# Minibinder replacements against Strongyloidea alpha-galactosidase

The target is alpha-galactosidase from Strongyloidea.

Target sequence, possibly a single domain: MSNDLRVIAPEFRRILLNRDVIAIDQDPLGRMGRLMAYMSGISIYVKSITPVYAYDTSFAIAMLNRRNRTNAVQLRLRNLGLTNGRGYLLKNLWSNTPVITVYPSHTLRLRVPATGASMYRAELIKPA

Starting minibinder: DPNPGWKLIAEKTYRVDGETFRYQFWRNKDADDDDEGALSVVGFNEDGDILLDEITAAEDDDFADEYDFESPAEEKALRRFLAYAKRELAKQ

All structures and binding outcomes here are predicted from computer models of the complex, not measured.

## P2M

The starting binder is the first baseline, the design to beat. Its loop residue Pro2 only grazes target Val99. Could P2M cost the binder some of its grip on the target?

Yes, the predicted grip loosens, so the baseline stays. This design cannot be placed reliably on the target, leaving no contacts to explain the loss.

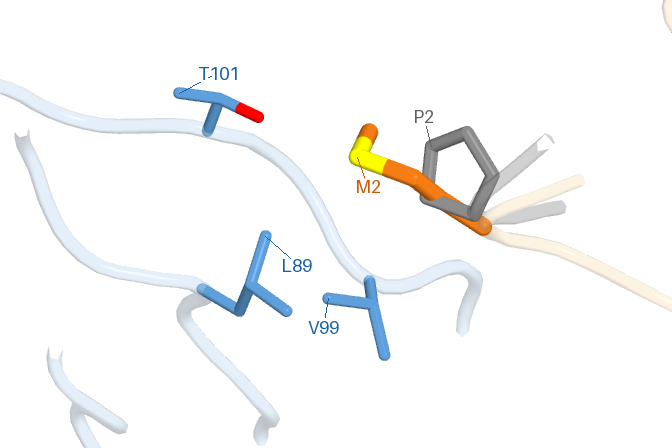
P2M with target Leu89, Val99 and Thr101, showing the old side chain in gray, the new one in orange and target residues in blue. Here and below, any dashes link polar atoms that lie close in one sampled model; the text follows the consensus of the predictions, so the two can differ.

## E66Q

Glu66, in the binder's first helix, makes marginal contact with target Arg111. If we introduce E66Q, should we expect the binder to improve?

No, expect a decline. The modelled pose is uncertain, so it is only a guess that removing the negative charge weakens an attraction to the target's arginines.

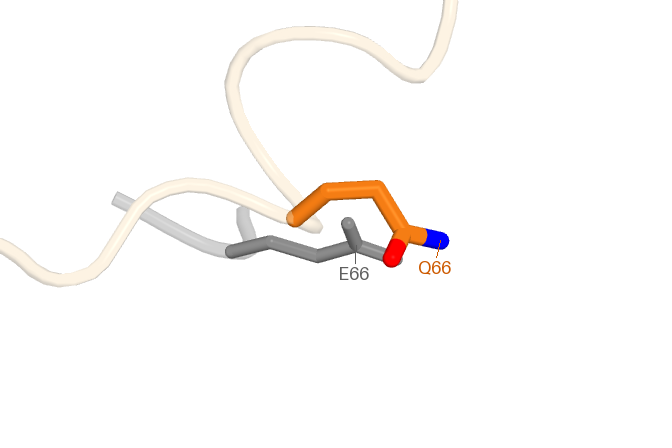
E66Q, with no target residue close enough to draw.

## G48N

Gly48, in the binder's fourth strand, brushes target His106. What does G48N do to the interaction with the target?

It loosens the predicted interaction, and no dependable pose emerges. Glycine fits tight spaces and unusual backbone angles, and either property might matter here.

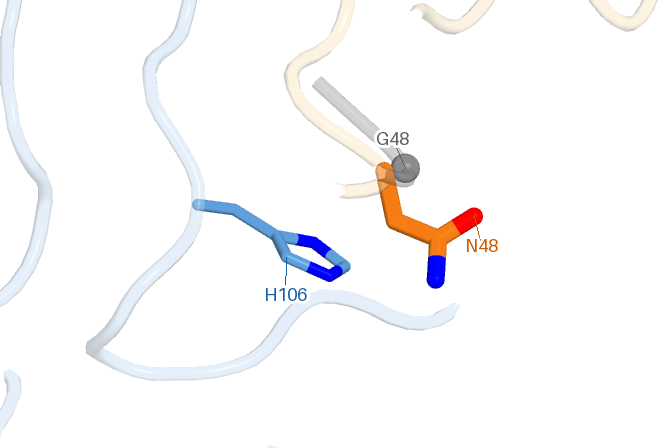
G48N beside target His106.

## Y67D

The binder's loop residue Tyr67 hydrogen-bonds to target Arg109 and rests against Arg111. Does the Y67D design bind more tightly than the baseline?

No, it is predicted to bind less tightly, and its placement is unreliable. An acid near arginines looks attractive, but aspartate may be too short to stand in for the tyrosine.

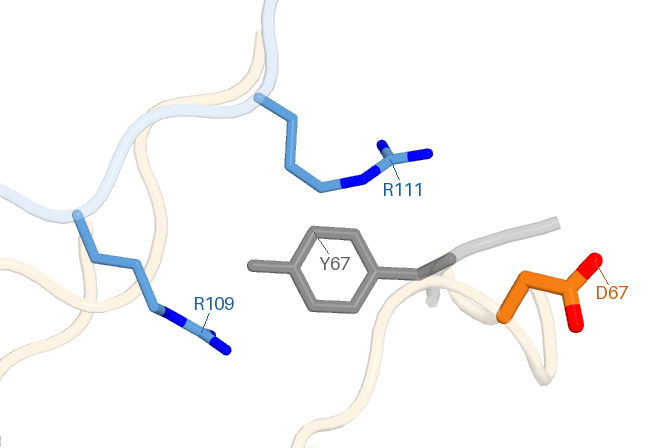
Y67D laid onto the earlier design's pose, with target Arg109 and Arg111.

## I55P

Ile55, in the binder's fourth strand, lies against Ser95 and Thr97 of a target loop. Does the I55P design show enhanced affinity over the baseline?

Yes, predicted affinity is greatly enhanced, and this design becomes the baseline. Pro55 touches the same residues, while binder Ile50 loses contact with target Ile100, so the contacts do not explain the gain. Proline's ring restricts the backbone and may hold it in a shape that suits the target loop.

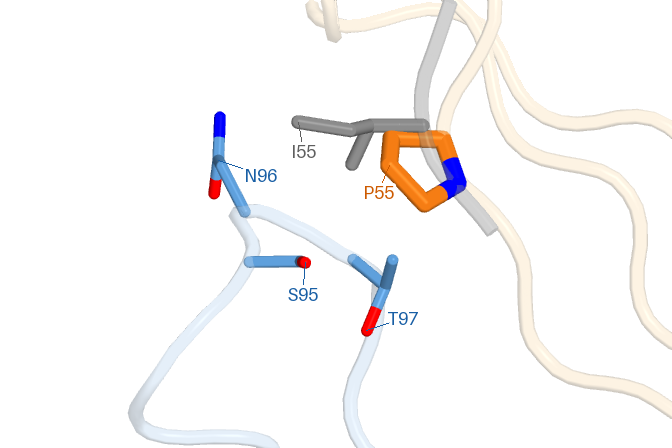
I55P with target Ser95, Asn96 and Thr97.

## I50V

Ile50, also in the binder's fourth strand, contacts target Val102 and Leu108, and its backbone pairs with that of target Thr107 and Arg109. Can we make I50V without worrying about losing binding?

Yes, binding is predicted to improve, and I50V joins the baseline. Val50 keeps the backbone pairing and the Leu108 contact but trades Val102 for Ile100. Valine retains the branched shape that favors strands, and its smaller size may fit this hydrophobic patch more comfortably.

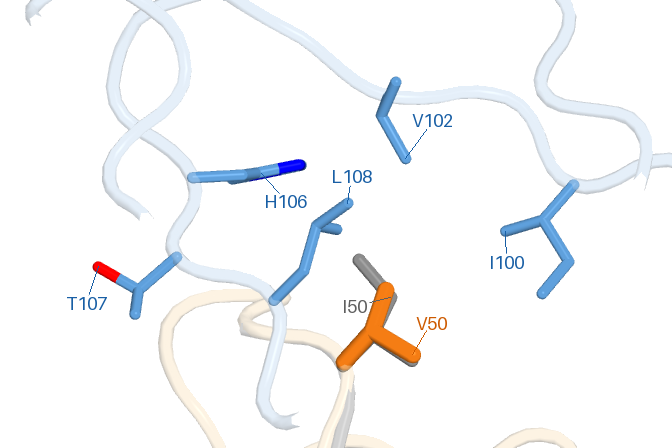
I50V with target Ile100, Val102, His106, Thr107 and Leu108.

## D53N + Y67R

In the binder's fourth strand, Asp53 hydrogen-bonds to target Thr97 and touches Ile100. Binder Tyr67 still bonds to target Arg109 and leans on Arg111. Could D53N + Y67R cost the binder some of its grip?

No, the predicted grip tightens, and both replacements carry forward. Asn53 hydrogen-bonds to the backbone of target Pro98, plausibly because its amide can donate a hydrogen where aspartate cannot. Binder Leu51 gains contact with target Arg109, while binder Val42 eases away from Ile100. Arg67 sits near the like charges of Arg109 and Arg111, so it may be merely tolerated, but neither replacement can be credited alone.

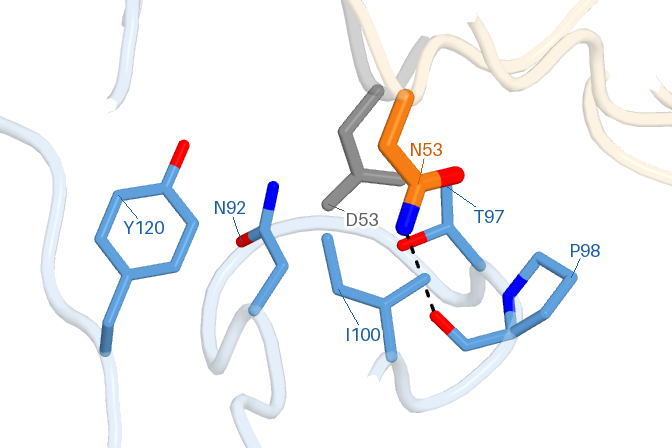
D53N with target Asn92, Thr97, Pro98, Ile100 and Tyr120.

## G37Y + E54R

The binder's loop residue Gly37 grazes target Asn96, and its fourth-strand Glu54 lightly touches target Thr97 and Arg111. If we introduce G37Y + E54R, should we expect improvement?

No, expect a steep decline. Tyr37 finds no steady partner, and Arg54 brings positive charge close to Arg111. The pose shifts: binder Asp35 and Ala38 meet the target loop, while binder Gly48 and Asp49 lose their hydrogen bonds to target His106 and Thr107. Charge repulsion, the added bulk of tyrosine or both could be responsible.

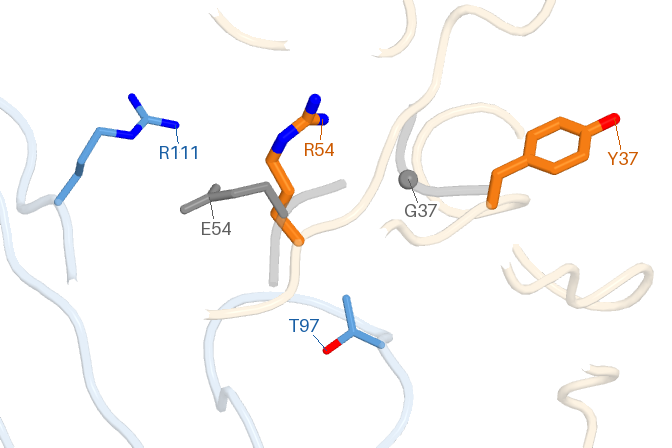
E54R and G37Y, with target Thr97 and Arg111.

## N53D + P55I

Binder Asn53 bonds to the backbone of target Pro98, and binder Pro55 rests on target Ser95 and Thr97. What does N53D + P55I, which restores both starting residues, do to the interaction?

It loosens the predicted interaction, so the baseline keeps Asn53 and Pro55. Asp53 switches back to Thr97, and Ile55 retains only Ser95. A new salt bridge from binder Glu54 to target Arg111 does not make up the difference. Given the I55P result, losing proline probably contributes, but the share of position 53 remains unknown.

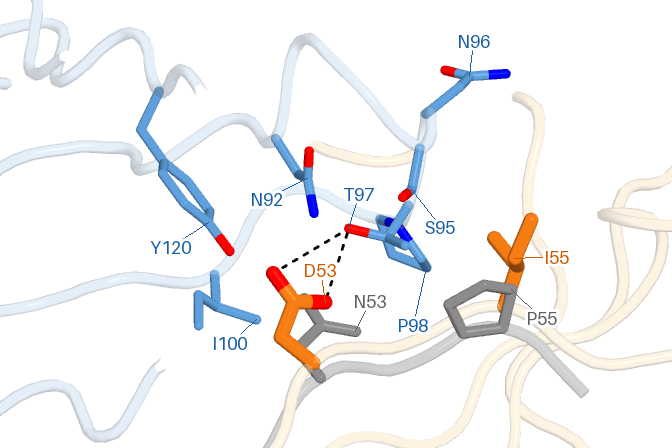
N53D and P55I with target residues including Ser95, Thr97, Pro98 and Ile100.

## L51W

Leu51, in the binder's fourth strand, lies against target Arg109 and also holds it through a backbone hydrogen bond. Does the L51W design bind more tightly than the baseline?

No, it is predicted to bind far less tightly. Trp51 touches target Gln74 and Arg109, and other contacts appear elsewhere, but the backbone bond is gone. The bulky ring may disturb the alignment of the strands, a cost that extra contact apparently cannot repay.

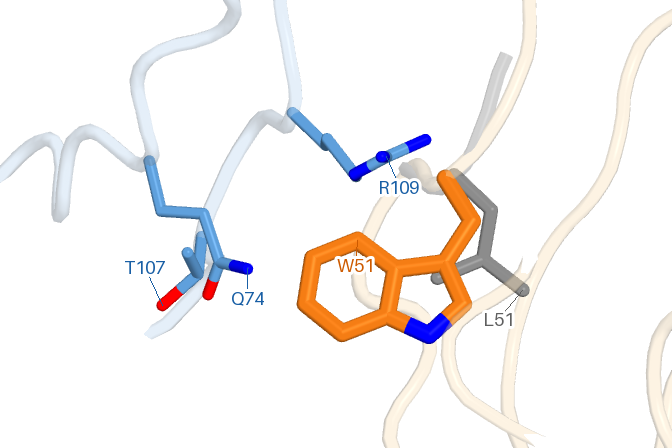
L51W with target Gln74, Thr107 and Arg109.

## G37H

Gly37, in a binder loop, makes only glancing contact with target Asn96. Does the G37H design show enhanced affinity over the baseline?

No, predicted affinity is comparable, and the baseline is retained. His37 likewise just brushes Asn96, and binder Glu54 gains a salt bridge to target Arg111 without evident benefit. Position 37 seems to have room for a ring. That points toward E54R as the trouble in G37Y + E54R, although histidine is an imperfect stand-in for tyrosine.

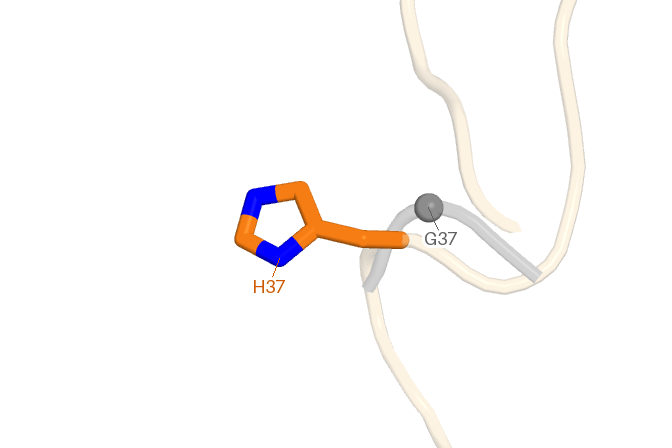
G37H, with no target residue near enough to show.

## D49Q

Asp49, in the binder's fourth strand, sits against target Thr107 and hydrogen-bonds to its backbone. Can we make D49Q without worrying about losing binding?

No, predicted binding drops sharply. Gln49 loses the hydrogen bond and scarcely reaches Thr107. Farther along the strand, binder Leu51 no longer nestles against target Arg109, nor Pro55 against target Ser95. Aspartate's short carboxylate probably pins the strand at a spacing that the longer, neutral glutamine cannot reproduce.

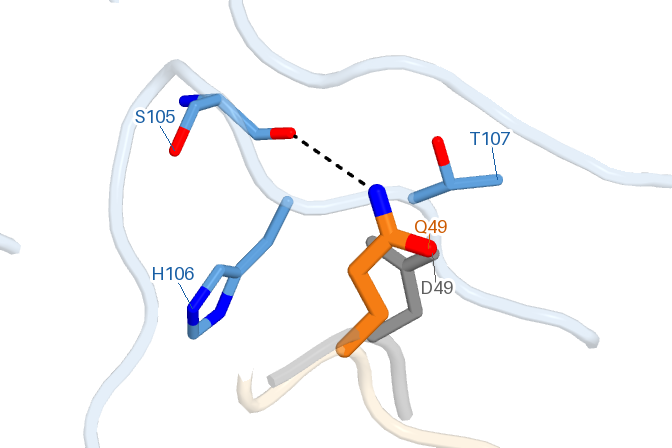
D49Q with target Ser105, His106 and Thr107.

## E54S

In the baseline, binder Glu54 only skims target Thr97 and Arg111. Could E54S cost the binder some of its grip?

No, the predicted grip stays about as before, and the replacement is not adopted. Ser54 grazes Thr97, binder Asp68 forms a salt bridge with Arg111, and binder Pro55 loses contact with target Ser95. The negative charge at position 54 appears dispensable, though a large, positive side chain there may still be harmful.

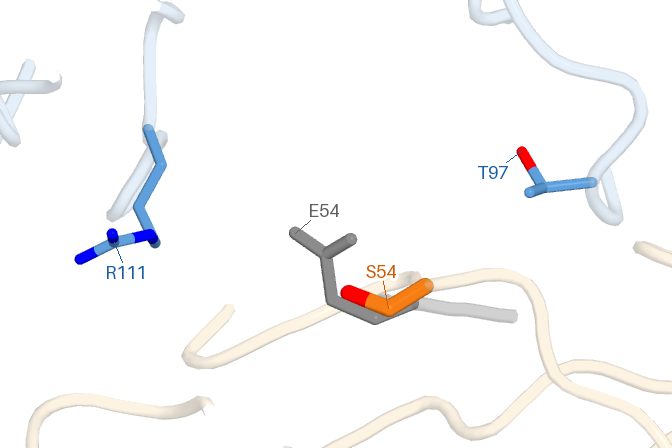
E54S with target Thr97 and Arg111.

## W6Y + D49Y

Trp6, in the binder's first strand, covers target Asn96, Thr97 and Pro98, while binder Asp49 bonds to the backbone of target Thr107. If we introduce W6Y + D49Y, should we expect improvement?

No, expect a large decline. Tyr6 keeps tryptophan's partners and adds hydrogen bonds to Asn96 and Thr97. Tyr49 touches Thr107 without bonding to it, and binder Gly48 loses its backbone bond to target His106. The resemblance to D49Q makes position 49 the likelier cause, though this design does not separate the replacements.

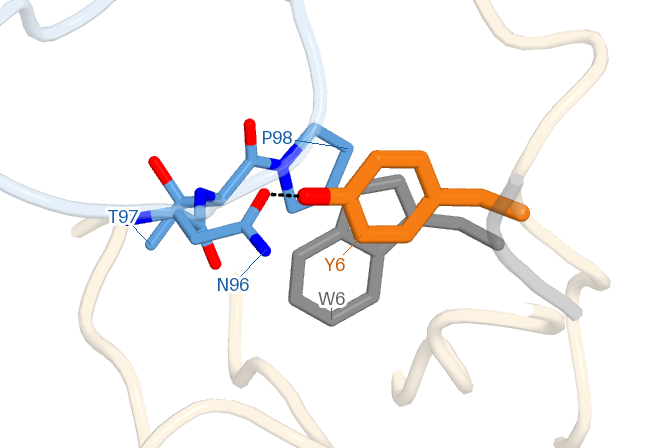
W6Y with target Asn96, Thr97 and Pro98.

## W6R

Binder Trp6 lays its broad ring against target Asn96, Thr97 and Pro98. What does W6R do to the interaction?

Nothing notable; the predicted interaction holds, and the baseline keeps tryptophan. Arg6 covers the same residues and hydrogen-bonds to Asn96 and the backbone of Thr97, while binder Val42 gains contact with Pro98. Arginine's long chain and flat tip seem able to substitute for an aromatic ring on this partly polar loop.

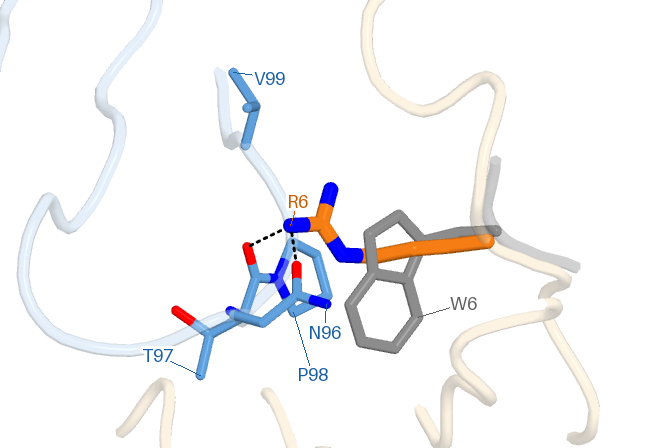
W6R with target Asn96, Thr97, Pro98 and Val99.

## V42I

Val42, in the binder's third strand, only just reaches target Ile100 in the baseline. Does the V42I design bind more tightly?

No, it is predicted to bind about as tightly, so valine stays. The longer Ile42 settles against target Pro98 and Ile100. Contact between position 42 and Ile100 comes and goes across these designs, which suggests that it contributes little.

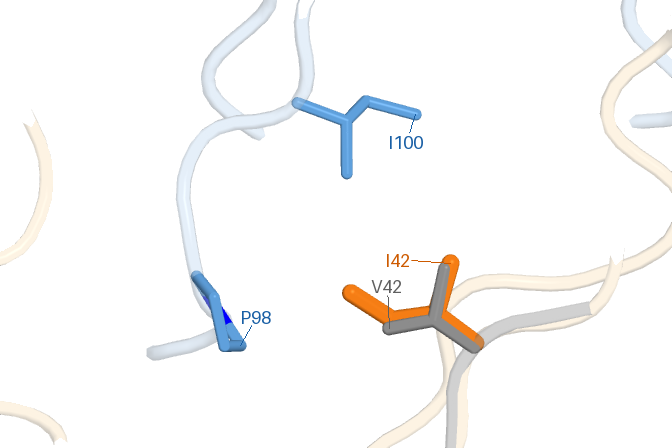
V42I with target Pro98 and Ile100.

## N3S + E74Q

The binder's loop residue Asn3 lies against target Pro98 and Val99 and hydrogen-bonds to the Val99 backbone. Glu74, in the binder's second helix, forms a salt bridge with target Arg109. Does the N3S + E74Q design show enhanced affinity over the baseline?

No, predicted affinity is greatly diminished. Ser3 keeps the hydrogen bond and the Pro98 contact but no longer rests on Val99. The binder's new Gln74 has no steady target partner, and binder Leu51 loses its backbone bond to Arg109. Removing the salt bridge may leave that arginine poorly held, though the smaller Ser3 could share the blame.

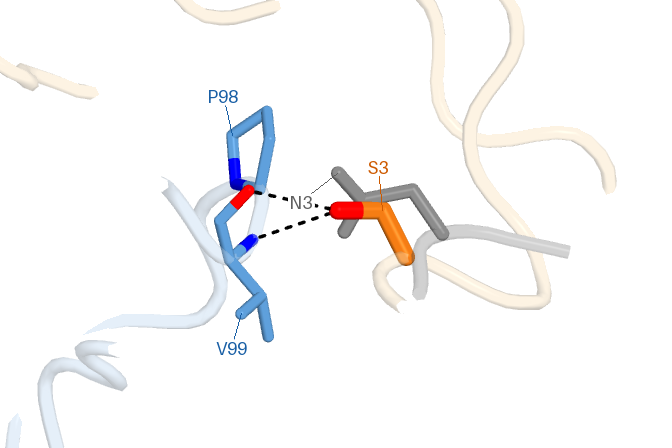
N3S with target Pro98 and Val99.

## I50V + D53N + I55P + Y67R

The best design overall carries these four replacements. It is predicted to bind far better than the starting binder, and its interface is modelled with confidence.

Its sequence: DPNPGWKLIAEKTYRVDGETFRYQFWRNKDADDDDEGALSVVGFNEDGDVLLNEPTAAEDDDFADERDFESPAEEKALRRFLAYAKRELAKQ

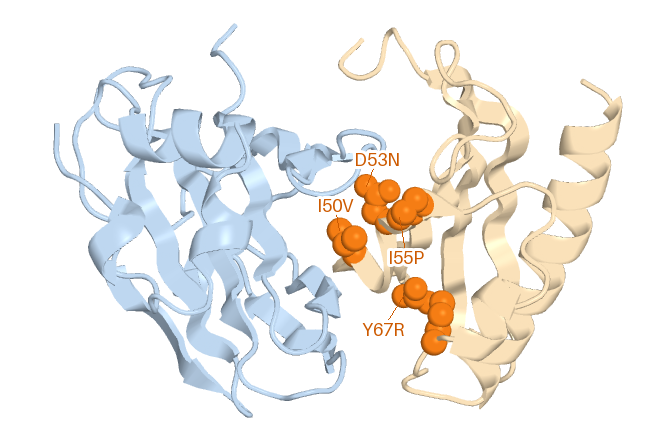
The whole final complex, with the target in pale blue, the binder in pale orange and side chains that differ from the start as orange spheres.

## What this target wants from a binder

The predictions favor a binder whose fourth strand pairs with target His106 through Arg109. Binder positions 48 to 51 carry that pairing: glycine at 48, a short aspartate at 49 to bond with the Thr107 backbone, a compact valine at 50 against target Ile100 and Leu108, and a medium-sized leucine at 51. They also favor acidic partners for target Arg109, supplied by binder Glu70 and Glu74.

Along the target loop from Ser95 to Val99, proline at binder position 55 gives the largest predicted gain. Binder Asn3 and Asn53 bond to the loop's backbone, while Trp26, Ser40 and a large side chain at 6, either tryptophan or arginine, cover target Pro98. Asn53 and Arg67 are supported only as a pair. Binder positions 37, 42 and 54 allow some variation, whereas Pro2 and Glu66 are best kept despite their modest contacts.

The predictions argue against longer side chains at 49, tryptophan at 51, aspartate at 67, and the combinations G37Y + E54R and N3S + E74Q. Every large predicted loss comes with a broken hydrogen bond between binder positions 48 to 51 and the target, so preserving that pairing appears to matter more than adding contact elsewhere.